# Mutating a minibinder against an SH3 domain-containing protein

The target is an SH3 domain-containing protein from a Nitrospinota bacterium.

Target sequence: MKKLLVVLSLFVFSAGAWAEEVMVNSKDAKIRSGPGTSYAILWKPNLYTPLEVLAKHQDWYAVRDLEKDVGWVNSGSVSKGRGAIVSEKVIDVHESGDANSRVVYQAPKNYTFKITEDKEGWAKVVDADGESGWIQKKGVWTGVGAVEEKKQAKGAKKEKKDGKKPKKSAKEQKHGEQKKSE

Starting binder sequence: QELTPGQAAIQQMKEARRKRDAELLAGASDEQLAEYRKQFNEMANSGDIIVKSPEDFEELFLAYVIAQVE

Modelled complex:
């Protein structure tokens, strides 16, 4: 006897009006193992971290980060925004959207930004310290590409390193919050 | 690609999480899993959980199970 399997699941996928990707917009955001404050904290993402949205349950989003790790974040801790996270070893932050313009500082891997203006191949950004600049988008991940960029495999999440001058790599987004079970 | 010390620590922590999750799933009985799948399917069918793409459904179901058995 054959049974109709989970064919039903097909009918519940709806492209709701929620964001396809979100940006962490709280310095106290927590990614949890489930959709609720009673679930364990898995890690604490840095401000402006981009996240791909996979599902919604009440005030919670299931999200996936650059390394493909999944968890739940309260919708009040994220916004429809355009976060960027450095996926290369280091990138230059320029004073204008022009490769010939002066490099103001360098941002290491895992450094995060909020994108404030888009321009072909370039983005104007601000970091968590309020420093503005322009970056080339090819060195960052922005939470898009749920479909294809599986090959952006994780190898990209590296620690930023030197290259920061005035700002010194204050943001070593070492994912220090990665296991925050509490 | 080479991992810096901080990236190596993150990778180790993520690996430990994946191992813990696998152990939690293995400890769930077939009866528990069947009940959780029914619950998750009902939540998705009723719109209580809105899954963006069908290709993520199974991964989200397994995450649901892990969260239930803790």
């Amino acid at each position: 006897m054959k049974k109709l399997l989970v064919v039903l699941s097909l009918f519940v996928f709806s492209a709701g009006a929620w964001a396809e990707e979100v940006m962490v917009n709280s310095k106290d955001a927590k990614i949890r193992s489930g959709p609720g404050t009673s679930y364990a904290i898995l890690w604490k993402p840095n401000l402006y971290t981009p996240l791909e949205v996979l599902a919604k349950h009440q005030d919670w989003y299931a999200v996936r980060d650059l390394e493909k790790d999944v968890g739940w974040v309260n919708s009040g801790s994220v916004s429809k925004g355009r976060g960027a996270i450095v996926s290369e070893k280091v990138i230059d932050v320029h004073e204008s959207g022009d490769a010939n313009s002066r490099v103001v500082y360098q941002a290491p891997k895992n450094y995060t930004f909020k994108i404030t203006e888009d321009k072909e191949g370039w983005a104007k950004v601000v970091d968590a310290d309020g420093e503005s600049g322009w970056i080339q988008k090819k060195g960052v991940w922005t939470g898009v590409g749920a479909v294809e960029e599986k090959k952006q495999a994780k190898g990209a999440k590296k620690e930023k390193k030197d290259g920061k001058k005035p700002k010194k790599s204050a943001k070593e987004q070492k994912h220090g919050e990665q296991k925050k079970s509490e | 690609q080479e991992l810096t010390p901080g990236q190596a620590a993150i990778q180790q922590m993520k690996e430990a999480r994946r191992k813990r999750d696998a152990e939690l799933l293995a400890g769930a009985s077939d009866e528990q899993l069947a009940e959780y799948r029914k619950q998750f399917n009902e939540m998705a069918n009723s719109g209580d959980i809105i899954v963006k793409s069908p290709e993520d459904f199974e991964e989200l179901f397994l995450a649901y199970v892990i969260a239930q058995v803790e």

Nothing here is measured: every structure and every effect on binding is a computational prediction.

## Variant 1: I10V

The I10V variant is predicted to bind tighter than the starting design. In the binder's first helix, I10 rests against target K174. Valine is one carbon shorter, and in a shifted pose it lies against target W43, which binder K14 now reaches too. The gain may come from settling this helix against the broad tryptophan ring. This variant becomes the working design.

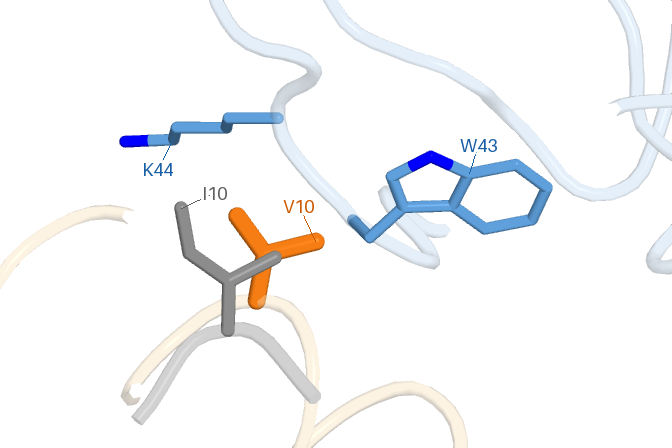
I10V near target W43 and K44, with the old binder laid onto the new pose, the old side chain gray, the new one orange and target residues blue. In every panel, a dashed line is a polar contact in that particular model; some don't hold up in repeat predictions, and the text doesn't count them.

## Variant 2: I50E

With I50E installed, the binder is expected to be about equivalent to the working design. Binder loop residue I50 leans on target W18 and forms a backbone hydrogen bond with target K56. Glutamate gives up W18 but keeps the hydrogen bond, which needs no particular side chain. As the pose moves, binder Q11 meets target N110 and binder P54 meets target F13, perhaps offsetting the loss. I50 stays.

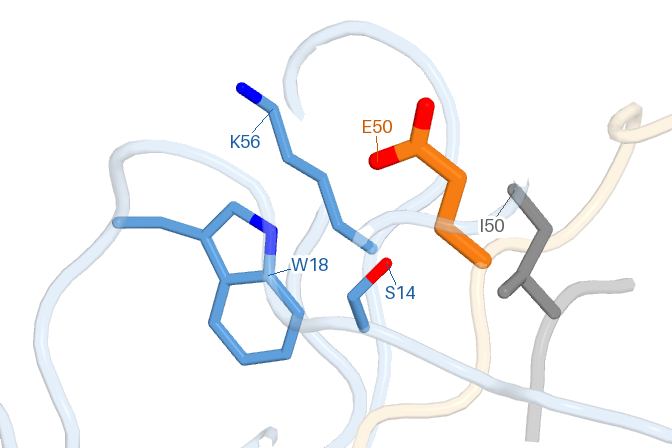
I50E with target S14, W18 and K56.

## Variant 3: Q1L+I50L

Relative to the working design, Q1L+I50L weakens the predicted association. Binder Q1 only grazes target Q106, P108 and E172, whereas L1 sits against target Q106, A107 and P108. Binder L50 keeps both the packing with target W18 and the backbone bond to target K56. The pose shifts, but these contacts do not explain the decline, and neither mutation can be singled out. Both are dropped.

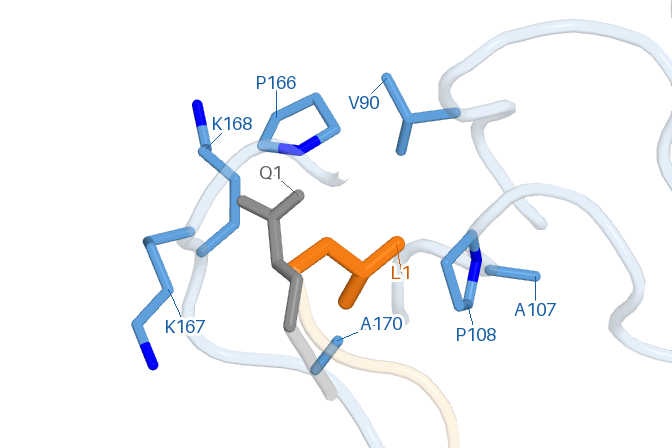
Q1L with target residues including V90, A107 and P108.

## Variant 4: R20F+A67Q

Modelling R20F+A67Q suggests far poorer binding than the working design. Beforehand, binder R20 in helix 1 has no consistent target partner, and A67 in helix 3 lies against target S33. The variant cannot be placed reliably on the target, so its contacts are unknown. Glutamine may be too bulky beside S33, or replacing a charged arginine with an aromatic ring may disturb the binder itself. Neither mutation is kept.

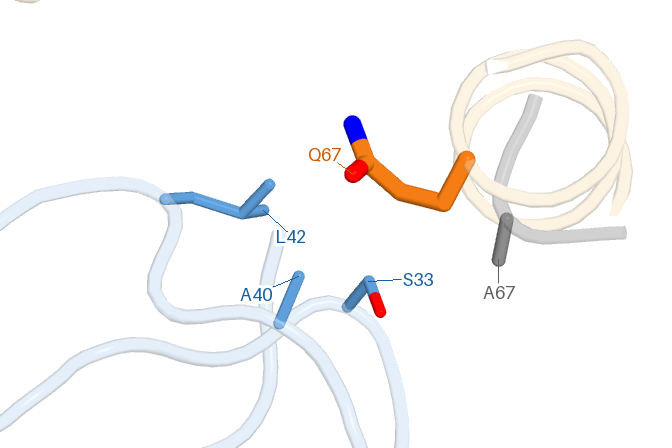
A67Q with target S33, A40 and L42.

## Variant 5: A63L

The A63L variant is computed to be a far better binder than the working design. A63, in binder helix 3, makes no lasting contact with the target. In the adjusted pose, leucine reaches target S33 and the strand residues V70 and G71. Glycine has no side chain and can leave room for a partner's, so the longer, nonpolar leucine plausibly fills a space that alanine leaves empty. A63L joins I10V in the working design.

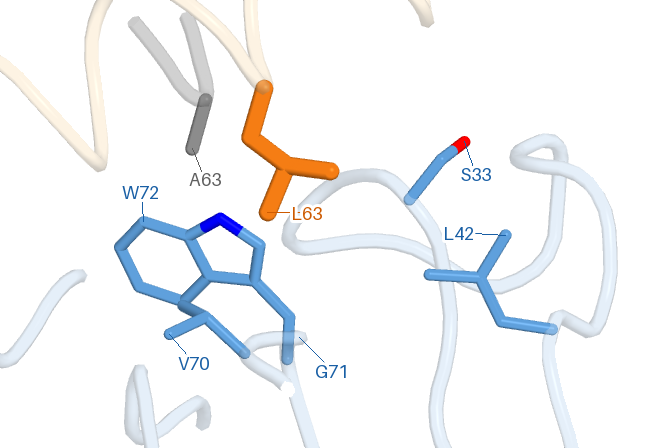
A63L with target S33, L42, V70, G71 and W72.

## Variant 6: D48G+E59Q

With D48G+E59Q, the modelled association seems to deteriorate from that of the working design. Binder loop residue D48 hydrogen-bonds to the backbone of target H57, while glycine merely brushes target K56. In helix 3, binder Q59 still lies against target V70, but the glutamate's salt bridge to target R64 becomes a hydrogen bond.

The pose shifts, and the binder loop loses its backbone bonds from I50 to target K56 and from K52 to target L54, along with K52's contact with target W18. A more flexible loop, the lost charge pair or both could be responsible. The pair is discarded.

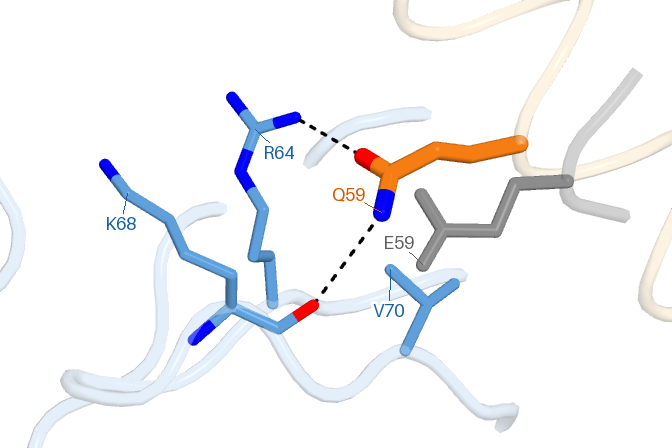
E59Q with target R64, K68 and V70.

## Variant 7: T4I+E70Q

Set against the working design, T4I+E70Q is predicted to bind tighter. The mutations sit in loops at opposite ends of the binder chain. T4 has no regular partner, whereas isoleucine lays its nonpolar side chain against target Y111. Binder E70 skims target A40, whereas glutamine hydrogen-bonds to target S33. The pose also moves, bringing binder Q7 against target N110. Either mutation could supply the gain, and both are carried forward.

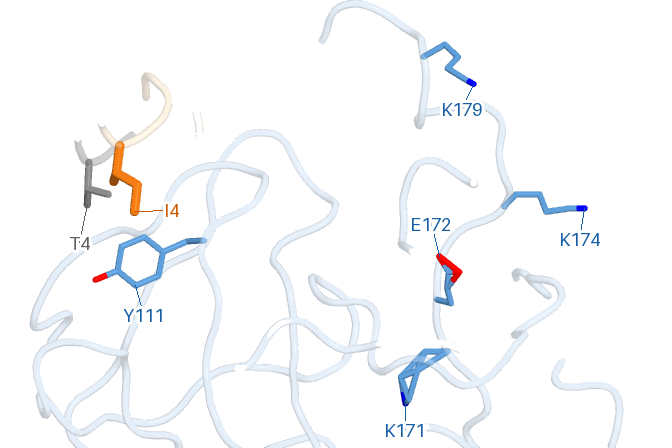
T4I with target Y111, K171, E172, K174 and K179.

## Variant 8: G6E+N45K

With G6E+N45K installed, the binder is expected to roughly match the working design. Binder position 6, in helix 1, makes only glancing contact with target N46 as either glycine or glutamate. Position 45, in binder helix 2, has no stable contact before or after. Although the pose shifts, neither new charge finds a partner, which probably explains the flat result. The working design is unchanged.

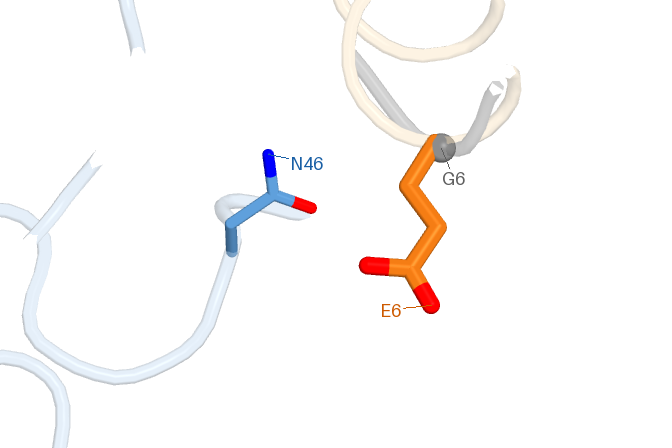
G6E with target N46.

## Variant 9: R17K+S53M

Relative to the working design, R17K+S53M leaves the predicted association about the same. In helix 1, binder R17 rests on target L42 and hydrogen-bonds to the backbone of target V70. In the shifted pose, lysine keeps L42 and trades that bond for packing with target W43 and a salt bridge to target D69, possibly an even exchange. Binder loop position 53 stays marginal, brushing target F13 as serine and target L54 as methionine. Neither mutation is adopted.

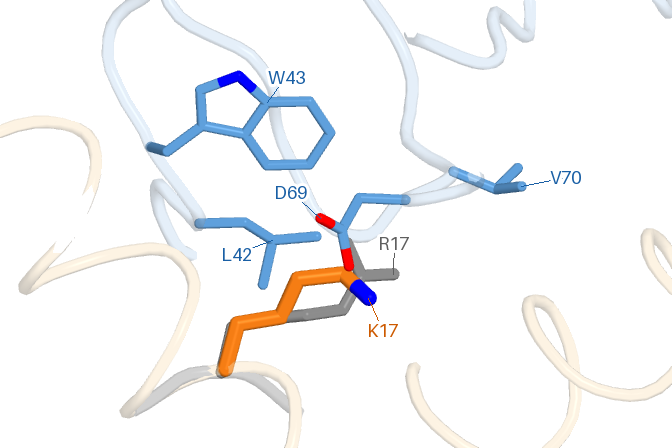
R17K with target L42, W43, D69 and V70, the old binder laid onto the new pose.

## Variant 10: V51Q+L60N

The prediction for V51Q+L60N suggests much poorer binding than the working design. Binder loop residue V51 lightly touches target F13, S14, L54 and A55, and binder L60 in helix 3 presses against target L54. No dependable pose emerges for the variant. Both mutations put polar amides in place of hydrocarbon side chains, which likely spoils a nonpolar patch facing the target strand, though their shares cannot be separated. V51 and L60 stay.

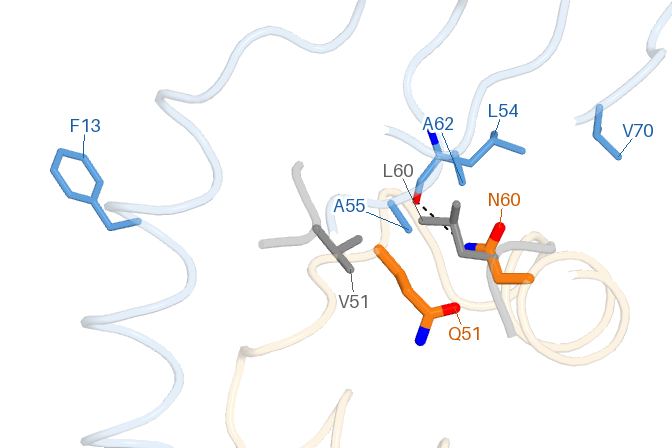
L60N and V51Q with target F13, L54, A55, A62 and V70.

## Variant 11: M13Q

The M13Q variant is computed to be a far worse binder than the working design. M13, in binder helix 1, lies against target W43. Glutamine keeps that contact and adds a hydrogen bond to the backbone of target K44. The pose changes, with binder L60 sliding from target L54 to A62 and binder D48 settling against target H57.

The contacts alone do not account for so large a drop. Methionine suits an aromatic face, and partly burying an amide there may cost more than its hydrogen bond repays. M13 is retained.

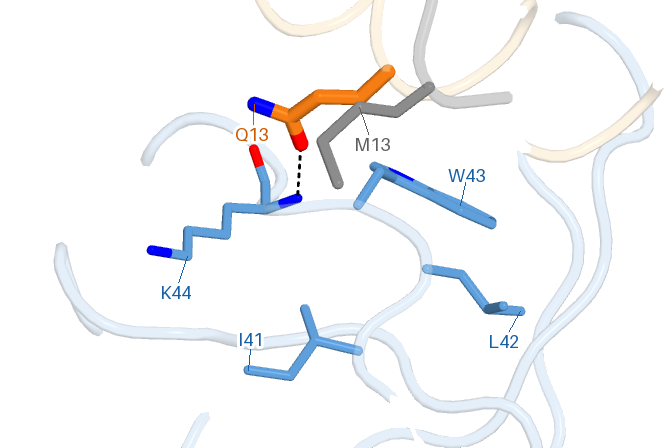
M13Q with target I41, L42, W43 and K44.

## Variant 12: K14V

With K14V, the modelled association seems to deteriorate sharply from that of the working design. Binder K14 extends from helix 1 along target W43 and D69, forming salt bridges with target D65, E67 and D69. Valine, short and uncharged, holds no target contact.

In the altered pose, binder Q7, M13 and L60 lose target N110, W43 and L54, respectively. Binder R17 gains a salt bridge to target D69, and binder V51 and L60 meet target A55 and A62, but this apparently cannot replace a lysine in the acidic cluster. K14 stays.

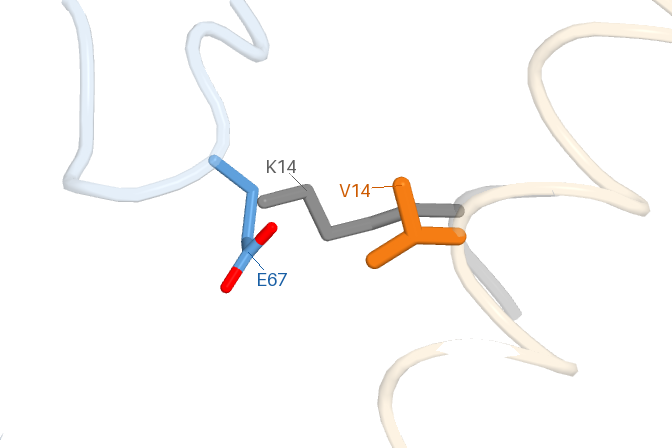
K14V with target E67, the old binder laid onto the new pose.

## Variant 13: V10E+P54K

The V10E+P54K variant is predicted to bind far more weakly than the working design. By now binder V10 only skims target W43, K44 and N46, and glutamate loses even that. In helix 3, binder P54 has no persistent contact, while lysine reaches target F13. As the pose moves, binder K52 pairs with target E52, binder L60 meets target A62, and binder Q7 leaves target N110.

These exchanges do not clearly explain the loss. A charge may be unwelcome near W43, or proline may help define the start of helix 3. Both mutations are dropped.

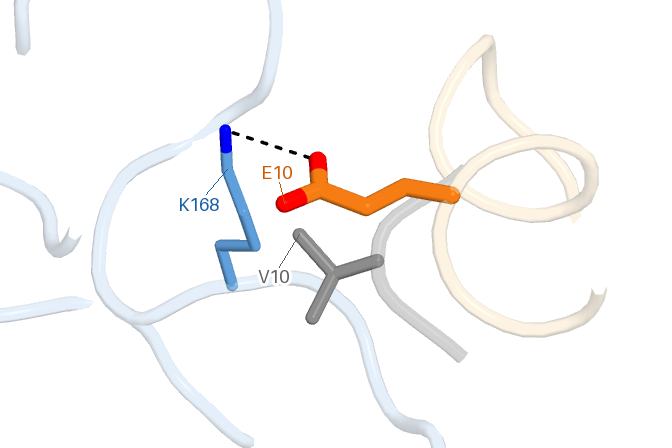
V10E with target K168, the old binder laid onto the new pose.

## Variant 14: R17E+D56R

With R17E+D56R installed, the binder is expected to be greatly inferior to the working design. Binder R17 contacts target L42 and the V70 backbone, while binder D56 in helix 3 forms a salt bridge with target R64. The variant yields no trustworthy pose. Both charges are reversed, so repulsion is a reasonable guess: binder R56 would face target R64, and binder E17 would lie near target D69. Either could dominate, and neither is kept.

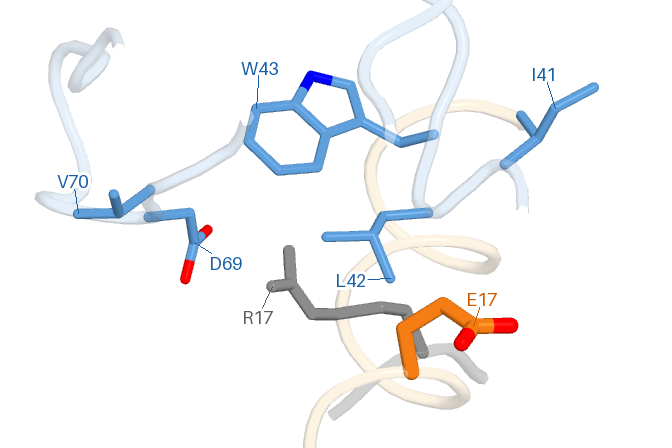
R17E with target I41, L42, W43, D69 and V70.

## Variant 15: R17A

Modelling R17A suggests binding essentially unchanged from the working design. Alanine still touches target L42 but cannot make the arginine's hydrogen bond to the backbone of target V70. With the shift in pose, binder M13 gains target K44 and binder A67 loses target S33. Neither the positive charge nor the hydrogen bond at binder position 17 therefore appears essential. With no gain from alanine, R17 stays.

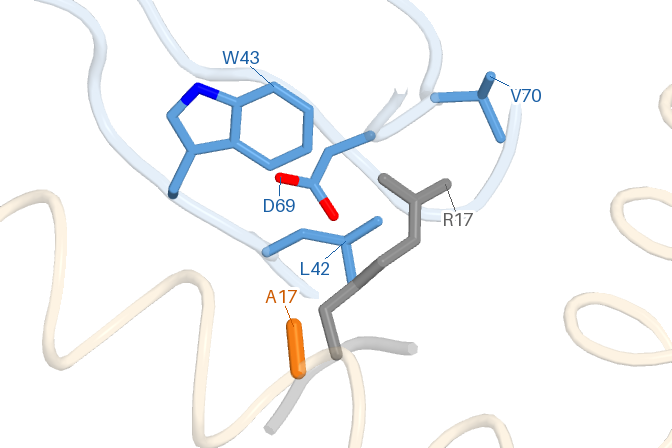
R17A with target L42, W43, D69 and V70.

## Variant 16: L3D

The L3D variant is computed to be about as good a binder as the working design. L3, in the binder's N-terminal loop, has no settled contact, and aspartate only grazes target E172 in a shifted pose. Tolerance of so different a side chain suggests that this position contributes little to the interface. L3D is not carried forward.

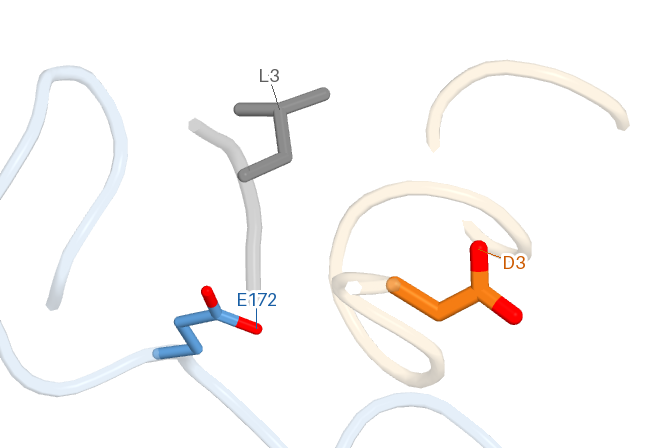
L3D with target E172, the old binder laid onto the new pose.

## Variant 17: N45K+A67G

With N45K+A67G, the modelled association seems to improve on the working design. Binder position 45 again has no steady partner as either residue. Binder A67 lies against target S33 and Y39, which glycine only brushes. Lighter contact is no obvious explanation for a gain, although removing the methyl group may let helix 3 settle differently as the pose shifts. N45K brings no benefit alongside G6E, which hints at A67G, but neither is tested alone. Both enter the working design.

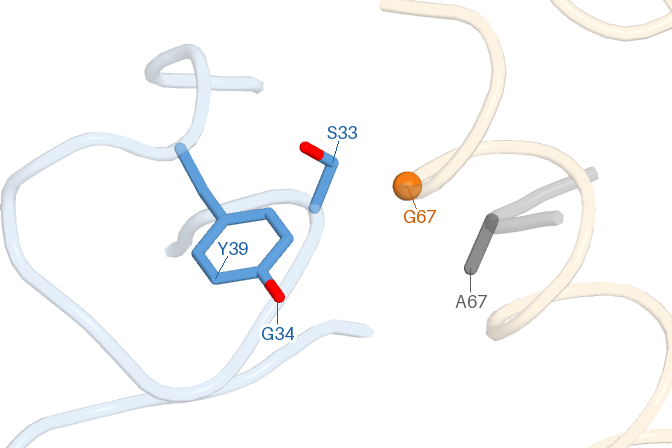
A67G with target S33, G34 and Y39.

## The resulting design

The best design overall is T4I+I10V+N45K+A63L+A67G+E70Q. It is predicted to bind far better than the starting design, and its interface is modelled with confidence.

Final binder sequence: QELIPGQAAVQQMKEARRKRDAELLAGASDEQLAEYRKQFNEMAKSGDIIVKSPEDFEELFLLYVIGQVQ

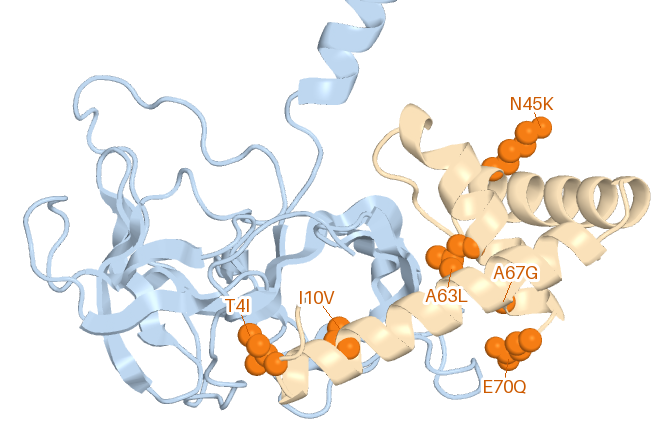
The whole final complex, with the target pale blue, the binder pale orange and side chains that differ from the start as orange spheres.

## What this target wants from a binder

On binder helix 1, the predictions favor a long, positive side chain at position 14, facing target D65, E67 and D69, and a nonpolar methionine at 13 against target W43. Single mutations at either position cause large predicted losses. Binder R18 also pairs with target E67 and D69. Valine is preferred to isoleucine at binder position 10, while position 17 tolerates alanine.

On helix 3, they favor leucine at binder position 63, the clearest single gain, which finally lies against target S33, V70, G71 and W72. Nearby, binder L60 covers target L54 and A55, and the acidic D56 and E59 pair with target R64, although these three are only mutated alongside other positions. The preceding binder loop appears to need its backbone bonds, from I50 to target K56 and from K52 to target L54.

At the binder's ends, the favored design has a nonpolar I4, which finishes against target P108, E172 and Q173, a small residue at 67, and Q70 hydrogen-bonded to target S33 and the A40 backbone. This evidence also comes from paired mutations.

The predictions argue against putting a short, neutral residue at binder position 14 or a polar amide at 13. With less certainty about the individual culprit, they also disfavor making V51 and L60 polar, reversing the charges at 17 and 56, removing the acids at 48 and 59, adding charges at 10 and 54, and the pairs R20F+A67Q and Q1L+I50L.